# Substitutions in a minibinder against a Paenibacillus acetyltransferase

The target was a GNAT family acetyltransferase from Paenibacillus.

Target sequence: MNDQLVLSNPSIELKDSYLSFYQEWKQSGEDMVPWVIEKDPENFEDMITWLNNNKQGMNTNGFVANSTYWLVANQIVVGAVNIRHELTDKLFHSGGHIGYGIRPSERWKGYAKELLRLALLKSKRLGILKVLF

Starting minibinder: MPSYFFFGRVLDISDPRALSEDSVSPELEALLSLLAEAQDDRGGVSPRRLREIRARAREAVDALQRRRRR

Predicted structure:
């Protein structure tokens, strides 16, 4: 039986699990994907506010509106996805609509496939029916 | 530089036969499996294997688009 998997909005209730997720990525030495997980979570509430501002298009650093979700398996953050609501020239050529990743210790469990499926459904609800990947 | 996950293909997900809350078509399922392999095999994917995944993913997208149109 597969674990119950949901895409969650980033939330304070998941703080300890997200910090573990962040530290695993950081210690791995891999490029952290999606790019939003490079945001330092030391002030966790500030990070949550920043992610919510990104969703609203209120980010002042030139990024397009984008939505972040955490993939949660049995209350553990195992992955993340970032969906850009529109494409810039840079995204059209290099990043597309969706960036996603699974924490190193939780790979090869089918989580990436389910994350992508759920992310495509989120994209559809956002009105993105032609997804560049 | 494009990431391992950027294939430069547009996937049309508007057709509920391909993707709905309850189901995924076999063709989309196969594409998602290929993309998941690329993500899960980070740091270990040979350049040859990555090229194979990219080529198969592109073919899968093209096949999905052809079936929807005709």
């Amino acid at each position: 039986m597969n674990d119950q998997l949901v895409l969650s909005n980033p939330s304070i209730e998941l703080k300890d699990s997200y910090l573990s997720f962040y530290q695993e990525w950081k210690q791995s030495g891999e490029d952290m994907v999606p790019w939003v997980i490079e945001k330092d979570p030391e002030n966790f509430e500030d990070m949550i506010t920043w992610l919510n501002n990104n969703k609203q298009g209120m980010n002042t650093n030139g990024f397009v509106a984008n939505s972040t979700y955490w993939l949660v398996a049995n209350q553990i953050v195992v992955g993340a996805v970032n969906i850009r609501h529109e494409l810039t020239d840079k995204l059209f050529h290099s990043g597309g609509h969706i960036g996603y990743g699974i924490r190193p210790s939780e790979r090869w469990k089918g989580y990436a496939k389910e994350l992508l499926r759920l992310a495509l459904l989120k994209s559809k609800r956002l009105g993105i029916l032609k997804v560049l990947f | 530089m494009p990431s391992y996950f950027f294939f430069g293909r547009v996937l049309d997900i508007s057709d509920p036969r391909a993707l709905s809350e309850d189901s995924v078509s076999p063709e989309l399922e196969a594409l998602l499996s290929l993309l998941a392999e690329a993500q899960d095999d980070r740091g270990g994917v040979s350049p040859r294997r990555l090229r194979e995944i990219r080529a198969r993913a592109r073919e899968a997208v093209d096949a999905l688009q052809r079936r929807r149109r005709r």

All structures and binding outcomes here were predicted by computation, not measured.

## Design 1: L28G+L32R

Both substitutions lay in the binder's first helix, where Leu28 rested on target Leu120, and Leu32 on target Lys113, Leu116 and Arg117. The design ranked far worse than the start, which remained the current lead.

Neither Gly28 nor Arg32 held a lasting contact, and the binder shifted on the target. Glycine removes a side chain and favors helices poorly, while arginine brings charge to a partly hydrophobic surface, so either could have been responsible.

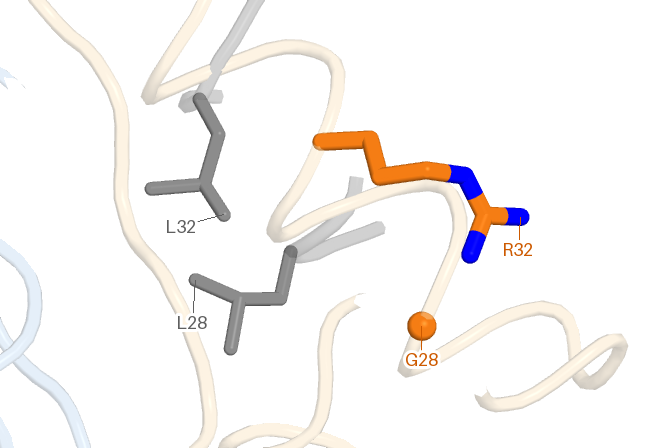
L28G+L32R, with the old binder overlaid on the new pose, old side chains gray and new ones orange; target residues, blue elsewhere, are too distant to appear. Each close-up shows one of several predicted models, with close polar atoms joined by dashes; the description keeps to bonds found in a majority of the models.

## Design 2: F6V+S14L+P16D+E37L

In the binder's loops, Phe6 lay against target His93 through Gly96, Leu132 and Phe133, and Ser14 against target Leu129. Pro16 and the helical Glu37 grazed target Lys124 and Trp108, respectively. The combination was predicted to weaken binding greatly and was dropped.

Val6 reached only target Leu132 and Phe133, and binder Gly8 and Arg9 lost their backbone hydrogen bonds to Phe133. New contacts, including a salt bridge from Asp16 to target Lys124, did not compensate. Shrinking Phe6 may have loosened the adjoining strand, though it was not tested alone.

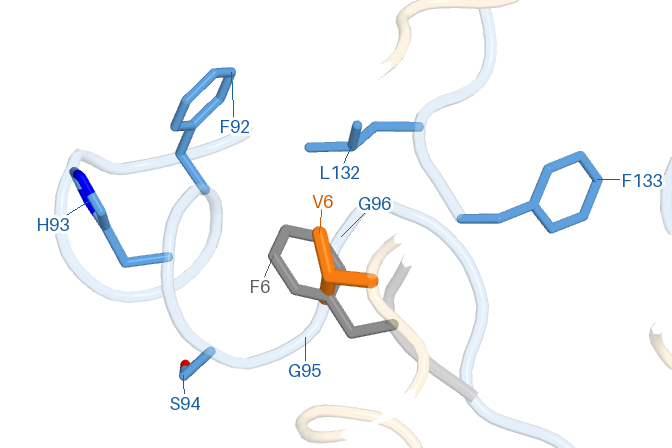
F6V beside target Phe92 through Gly96, Leu132 and Phe133.

## Design 3: Q39A

Gln39, late in the binder's first helix, touched target Tyr100, Gly101 and Ala112. The design ranked about level with the current lead and was not adopted.

Ala39 kept only the Tyr100 contact, and binder Arg42 lost its salt bridge to target Glu30. The longer glutamine apparently contributed little overall.

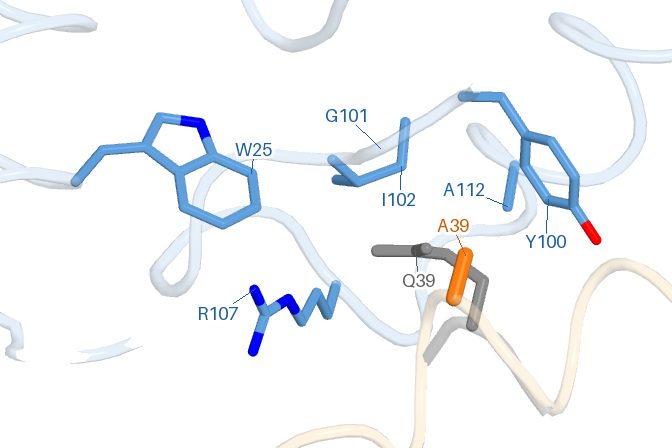
Q39A near target Tyr100, Gly101 and Ala112.

## Design 4: L19Y+E29K+E37Q+V61D

The binder's loop residue Leu19 sat on target Leu120 and Leu121, and its helical Glu29 formed a salt bridge with target Lys113. Glu37 skimmed target Trp108, and Val61, in the second helix, target Phe133. This design was far inferior by the score and was discarded.

Tyr19 preserved the leucine's contacts, but Lys29 lost the salt bridge and put a positive charge near target Lys113. Repulsion is a plausible cause, although Asp61 could also have disturbed the binder's own fold.

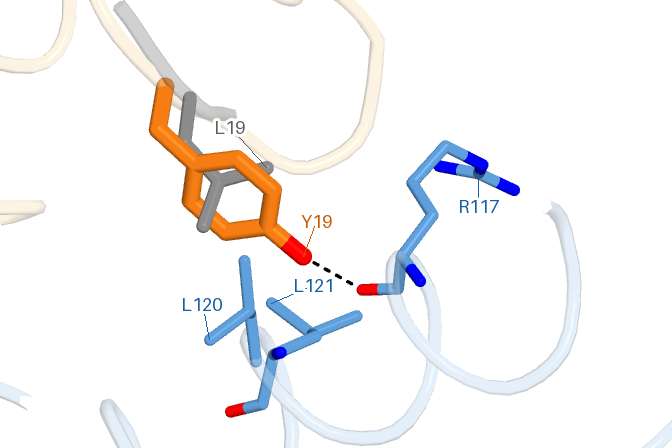
L19Y with target Arg117, Leu120 and Leu121.

## Design 5: A36S

Ala36, in the binder's first helix, nestled against target Ala112 and Lys113. Serine was predicted to be tolerated without benefit, so alanine stayed.

Ser36 kept both contacts and added a hydrogen bond to the backbone of target Lys113. That bond may merely have repaid the cost of taking a hydroxyl out of water.

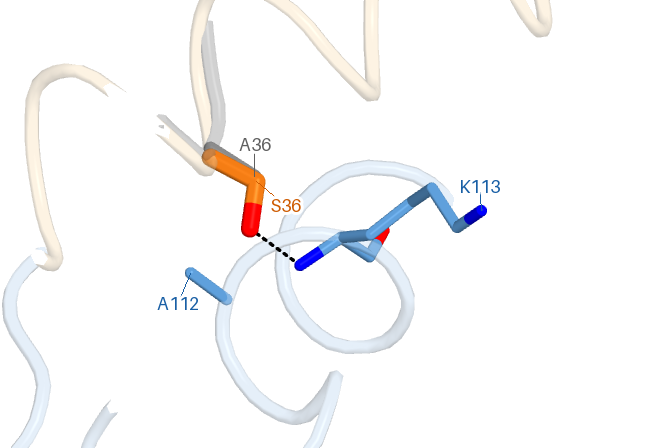
A36S against target Ala112 and Lys113.

## Design 6: D40M

Asp40 ended the binder's first helix, touching target Arg107 and Trp108 and hydrogen bonding with the latter. The substitution was predicted to strengthen binding, and this design became the current lead.

Met40 gave up those hydrogen bonds but extended its reach to target Ile102 and Ala112. A flexible, nonpolar side chain probably suited this hydrophobic patch better than a short, charged one.

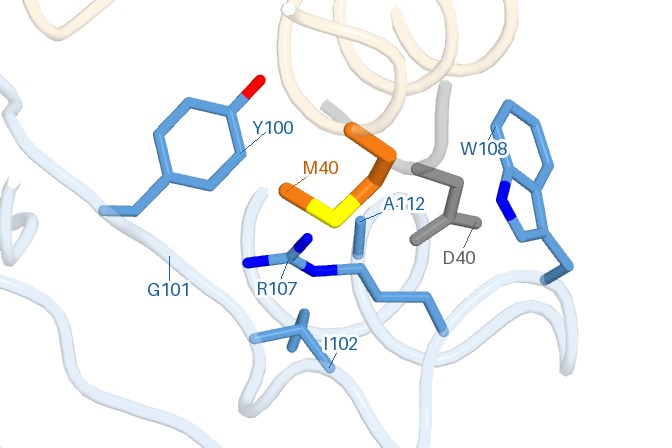
D40M among target Ile102, Arg107, Trp108 and Ala112.

## Design 7: M40D+V45F

Binder Met40 contacted target Ile102, Arg107, Trp108 and Ala112, while Val45, in the following loop, had no stable partner. The pair ranked worse, and Met40 was retained.

Asp40 recovered its hydrogen bonds with target Trp108 but lost Ile102 and Ala112, and Phe45 did not engage the target. This supported a preference for nonpolar packing at position 40, although a cost from Phe45 could not be excluded.

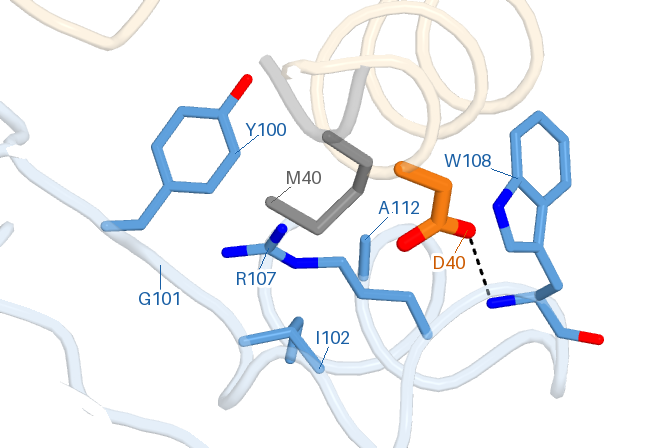
M40D among target Ile102, Arg107, Trp108 and Ala112.

## Design 8: F7I+V10T+S33D+Q39A

Binder Phe7 met target Phe133, and Val10, in the strand, met target Lys130 and Leu132. In the helix, Ser33 brushed target Lys113, and Gln39 hydrogen bonded to the backbone of target Tyr100. The result was about equal by the score, leaving the current lead in place.

Ile7 kept the backbone bond to target Phe133, and Asp33 gained a salt bridge with target Lys113. Thr10 lost target Leu132, and Ala39 lost the hydrogen bond. Gains and losses may have cancelled, or each may have been small.

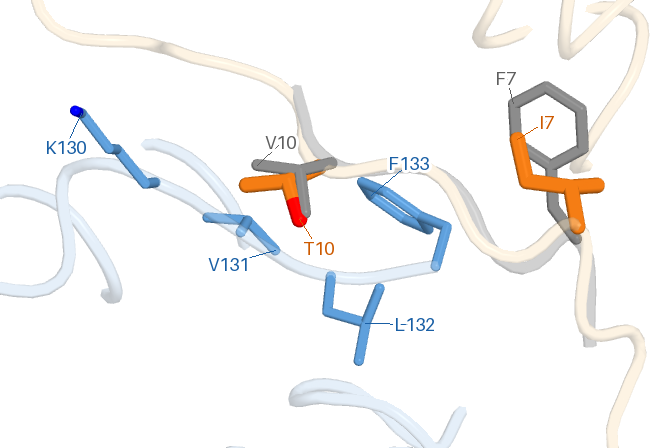
V10T and F7I along target Lys130 through Phe133.

## Design 9: L11F+P16E+E29K+A36L

Leu11, in the binder's strand, paired with the backbone of target Val131 and leaned on Phe133. Pro16 grazed target Lys124, Glu29 formed its bridge to target Lys113, and Ala36 sat against target Ala112 and Lys113. The set was predicted to be severely damaging and was rejected.

The binder could not be placed reliably, so no contacts were available to explain the result. Crowding by Phe11 or Leu36 and repulsion from Lys29 were all possible.

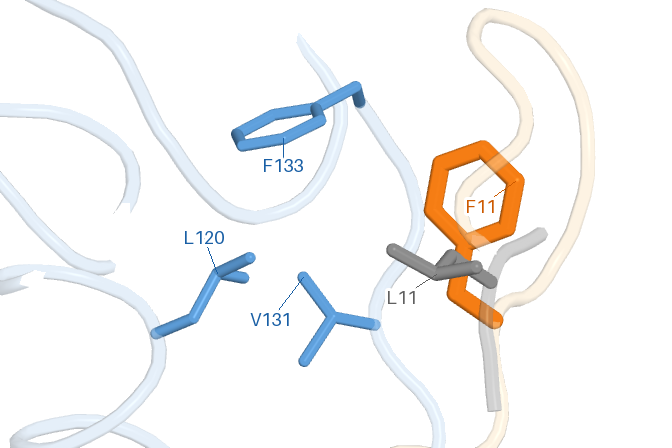
L11F with target Leu120, Val131 and Phe133.

## Design 10: M1F+F7I+Q39A+D41G

The binder's terminal Met1 had no lasting contact, while Phe7, Gln39 and the loop residue Asp41 touched target Phe133, Tyr100 and Trp108, respectively. The design ranked better and became the current lead, carrying all four substitutions forward.

Phe1 remained unengaged, Ile7 and Ala39 kept their partners, and Gly41 only skimmed target Glu30 and Arg107. Nearby, the backbone of binder Met40 gained a hydrogen bond to target Arg107, and Val45 reached target Trp108. Since F7I and Q39A had appeared in neutral designs, glycine letting the loop settle is a reasonable guess, but no variant isolated it.

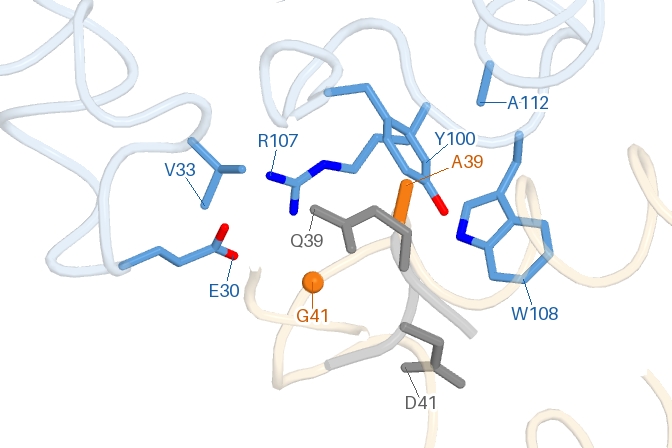
Q39A and D41G near target Glu30, Tyr100, Arg107 and Trp108.

## Design 11: I13V

Just beyond the binder's strand, Ile13 tucked among target Leu120, Lys124, Leu129 and Val131. Predicted binding was essentially unchanged, and isoleucine stayed.

Val13 kept the same neighbors and backbone hydrogen bonds, suggesting that a slightly smaller branched side chain filled the site adequately.

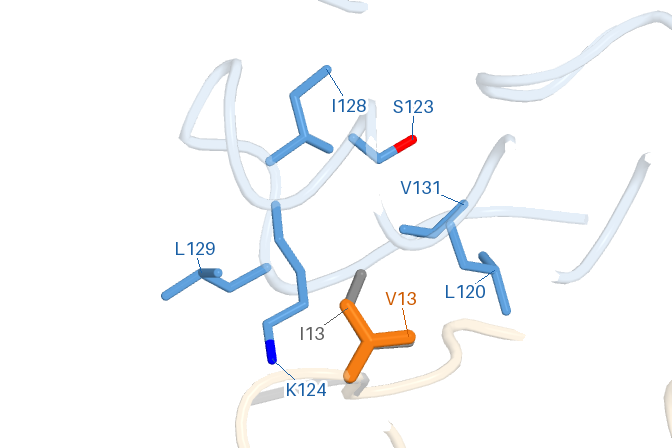
I13V among target Leu120, Lys124, Leu129 and Val131.

## Design 12: V10T

Val10, in the binder's strand, lay across target Lys130 and Leu132. The design ranked about the same as the current lead and was not kept.

Thr10 touched only Lys130, as in design 8. Threonine resembles valine in shape and also suits strands, which may explain why the exchange mattered little.

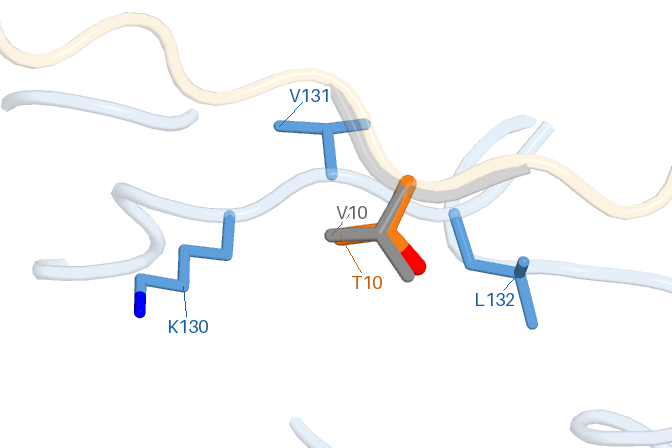
V10T beside target Lys130, Val131 and Leu132.

## Design 13: I7V+R9D

Binder Ile7 and Arg9 each made a backbone hydrogen bond with target Phe133. The pair was inferior by the score and was set aside.

Both bonds survived, and binder Leu31 and Val61 even gained contact with Phe133, so the contacts did not explain the decline.

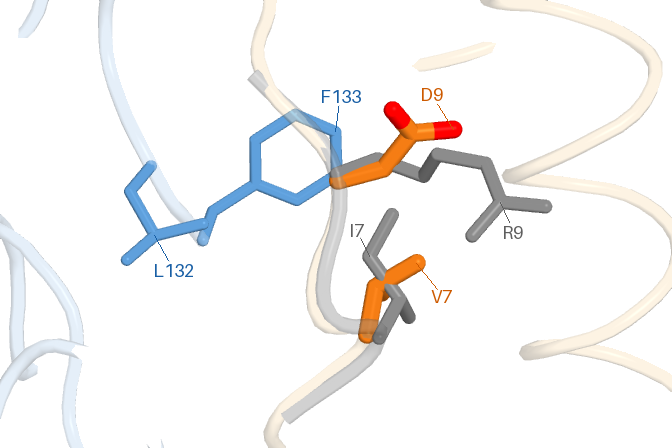
R9D and I7V next to target Leu132 and Phe133.

## Design 14: L32Q

In the current lead, the helical Leu32 rested against target Lys113 and Arg117. Glutamine was predicted to weaken binding, so leucine remained.

Gln32 touched only Arg117. Lysine and arginine have long hydrocarbon stems beneath their charged tips, and leucine probably covered these better than a polar amide could. The same reasoning fits design 1, which included arginine here.

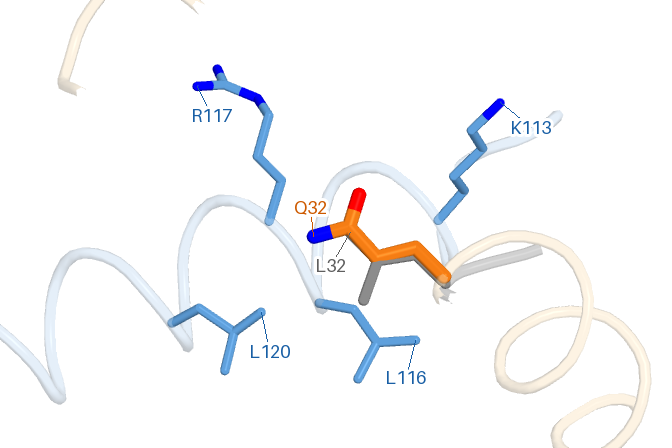
L32Q facing target Lys113, Leu116, Arg117 and Leu120.

## Design 15: Y4E+G43A

Tyr4, in the binder's N-terminal loop, touched target Val33, while Gly43, between the helices, had no regular contact. The pair was predicted to be advantageous, and the design became the current lead.

Glu4 formed a salt bridge with target Arg84 and a hydrogen bond to the backbone of target Trp35. Binder Phe1 now settled onto target Arg84 and Leu91, with a backbone hydrogen bond to Ser94. Ala43 remained unengaged. Glu4 plausibly anchored the tail so that Phe1 could dock, though the two substitutions were not separated.

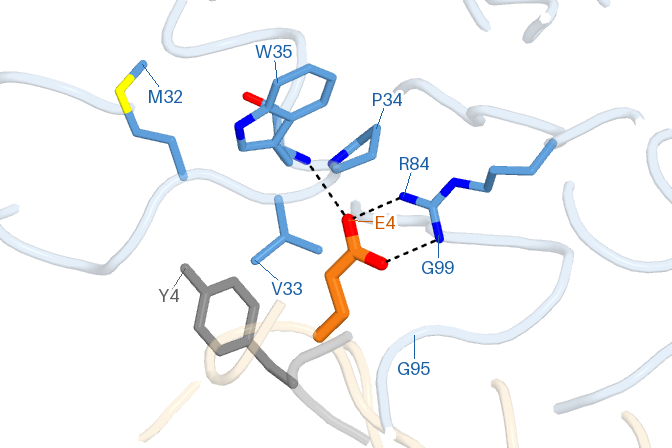
Y4E near target Val33, Trp35 and Arg84.

## Design 16: F1D+P2D+F6L+R9M

Binder Phe1 lay among target Trp35, Phe63, Arg84, Leu91 and Gly95, and Pro2 grazed target Ser94. Phe6 held its original site, and Arg9 paired with the backbone of target Phe133. The design ranked far worse and was discarded.

Asp1 made only a glancing contact with target Ser94, Asp2 found no partner, and Leu6 lost target Gly95, Gly96 and Leu132. Met9 kept the backbone bond. Losing the aromatic packing was the likely cost, though each ring's share was unknown.

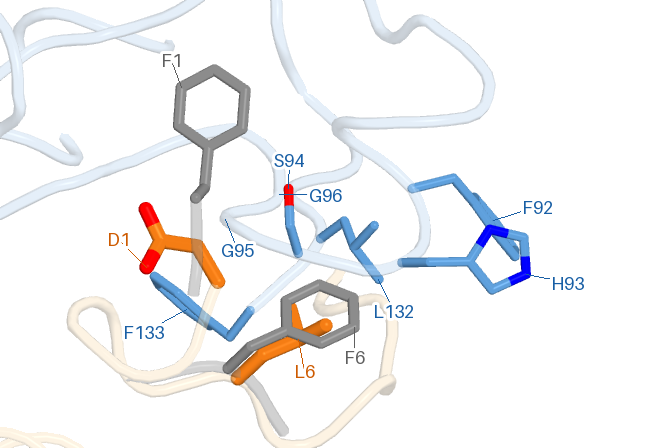
F6L and F1D, with target Phe92 through Gly96, Leu132 and Phe133.

## Design 17: S14A

Ser14, in the loop after the binder's strand, touched target Leu129. Alanine was predicted to be tolerated with no real gain, and the current lead stood.

Ala14 made the same contact, so the hydroxyl appeared dispensable.

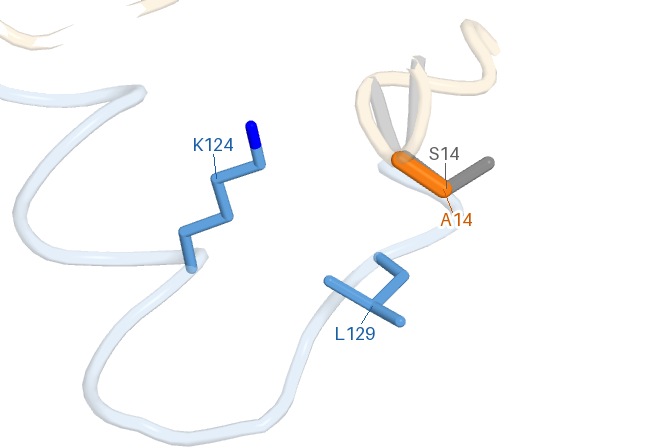
S14A beside target Lys124 and Leu129.

## Design 18: P16Y+E21D+G41R+G44I

All four positions lay in binder loops. Glu21 made a salt bridge with target Arg125 and a backbone hydrogen bond to Arg117. Pro16 lightly touched target Lys124, Gly41 target Glu30 and Arg107, and Gly44 target Trp108. The set was predicted to weaken binding sharply and was dropped.

Tyr16 reached target Leu120 and Leu121, and Arg41 reached target Trp108, but Asp21 lost both interactions and Ile44 had none. Aspartate may have been too short for the bridge, and replacing the glycines may have strained their loop.

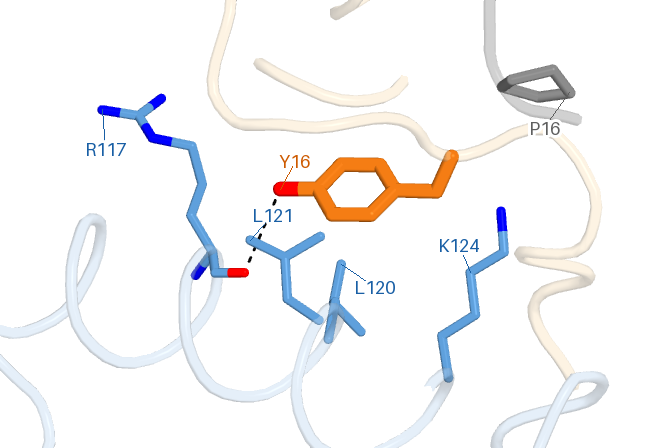
P16Y with target Arg117, Leu120, Leu121 and Lys124.

## Design 19: S3G+S20N

In the binder's loops, Ser3 hydrogen bonded to target Asp31, and Ser20 skimmed target Arg117 and Leu121. The design was comparable by the score and was not adopted.

Gly3 lost the hydrogen bond, and Asn20 stayed peripheral. Binder Phe1 and Glu4 also lost hydrogen bonds, suggesting that these polar links in the tail were not essential.

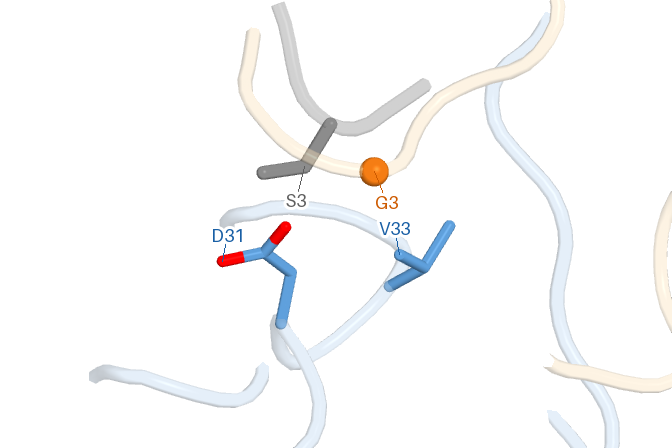
S3G near target Asp31 and Val33.

## The final design and what the target wants

The overall best was design 15, which carried M1F+Y4E+F7I+Q39A+D40M+D41G+G43A. It ranked far better than the start, and its interface was modeled with confidence.

Final sequence: FPSEFFIGRVLDISDPRALSEDSVSPELEALLSLLAEAAMGRAGVSPRRLREIRARAREAVDALQRRRRR

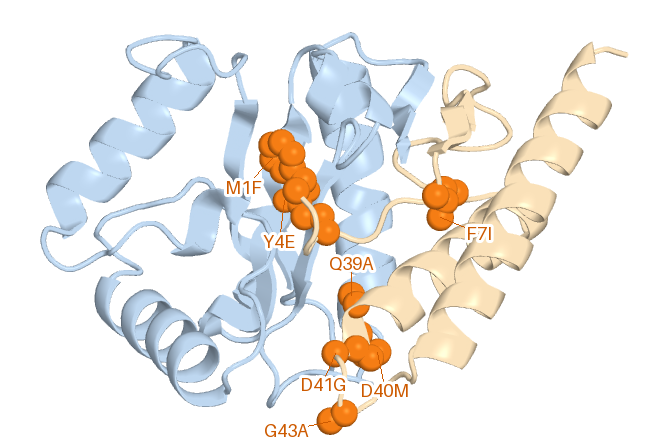
The final complex, with the target pale blue, the binder pale orange and side chains that differ from the start as orange spheres.

The predictions favor a binder whose residues 7 to 13 run along target Leu129 through Phe133, held by backbone hydrogen bonds. Alongside these, they favor phenylalanine at binder position 6, leucine at 11, and isoleucine or valine at 13. In the tail, the favored pairing is an aromatic residue at 1, near target Trp35, Phe63 and Leu91, with glutamate at 4 facing target Arg84.

Along the binder's first helix, they favor leucine at 32, a small residue at 36, and methionine at 40 against target Arg107 and Trp108. D40M was the only gain traced to a single substitution. Glutamates at binder positions 21 and 29 complement target Arg125 and Lys113, and glycines at 41 and 44 appear to suit the loop after the helix. Binder positions 3, 10, 14, 20 and 39 accepted modest changes.

The predictions argue against a polar residue at binder position 32 or aspartate at 40. With less certainty, because these substitutions came in groups, they also disfavor removing the rings at 1 and 6, aspartate at 9, glycine at 28, lysine at 29, and extra bulk at 11 or 36.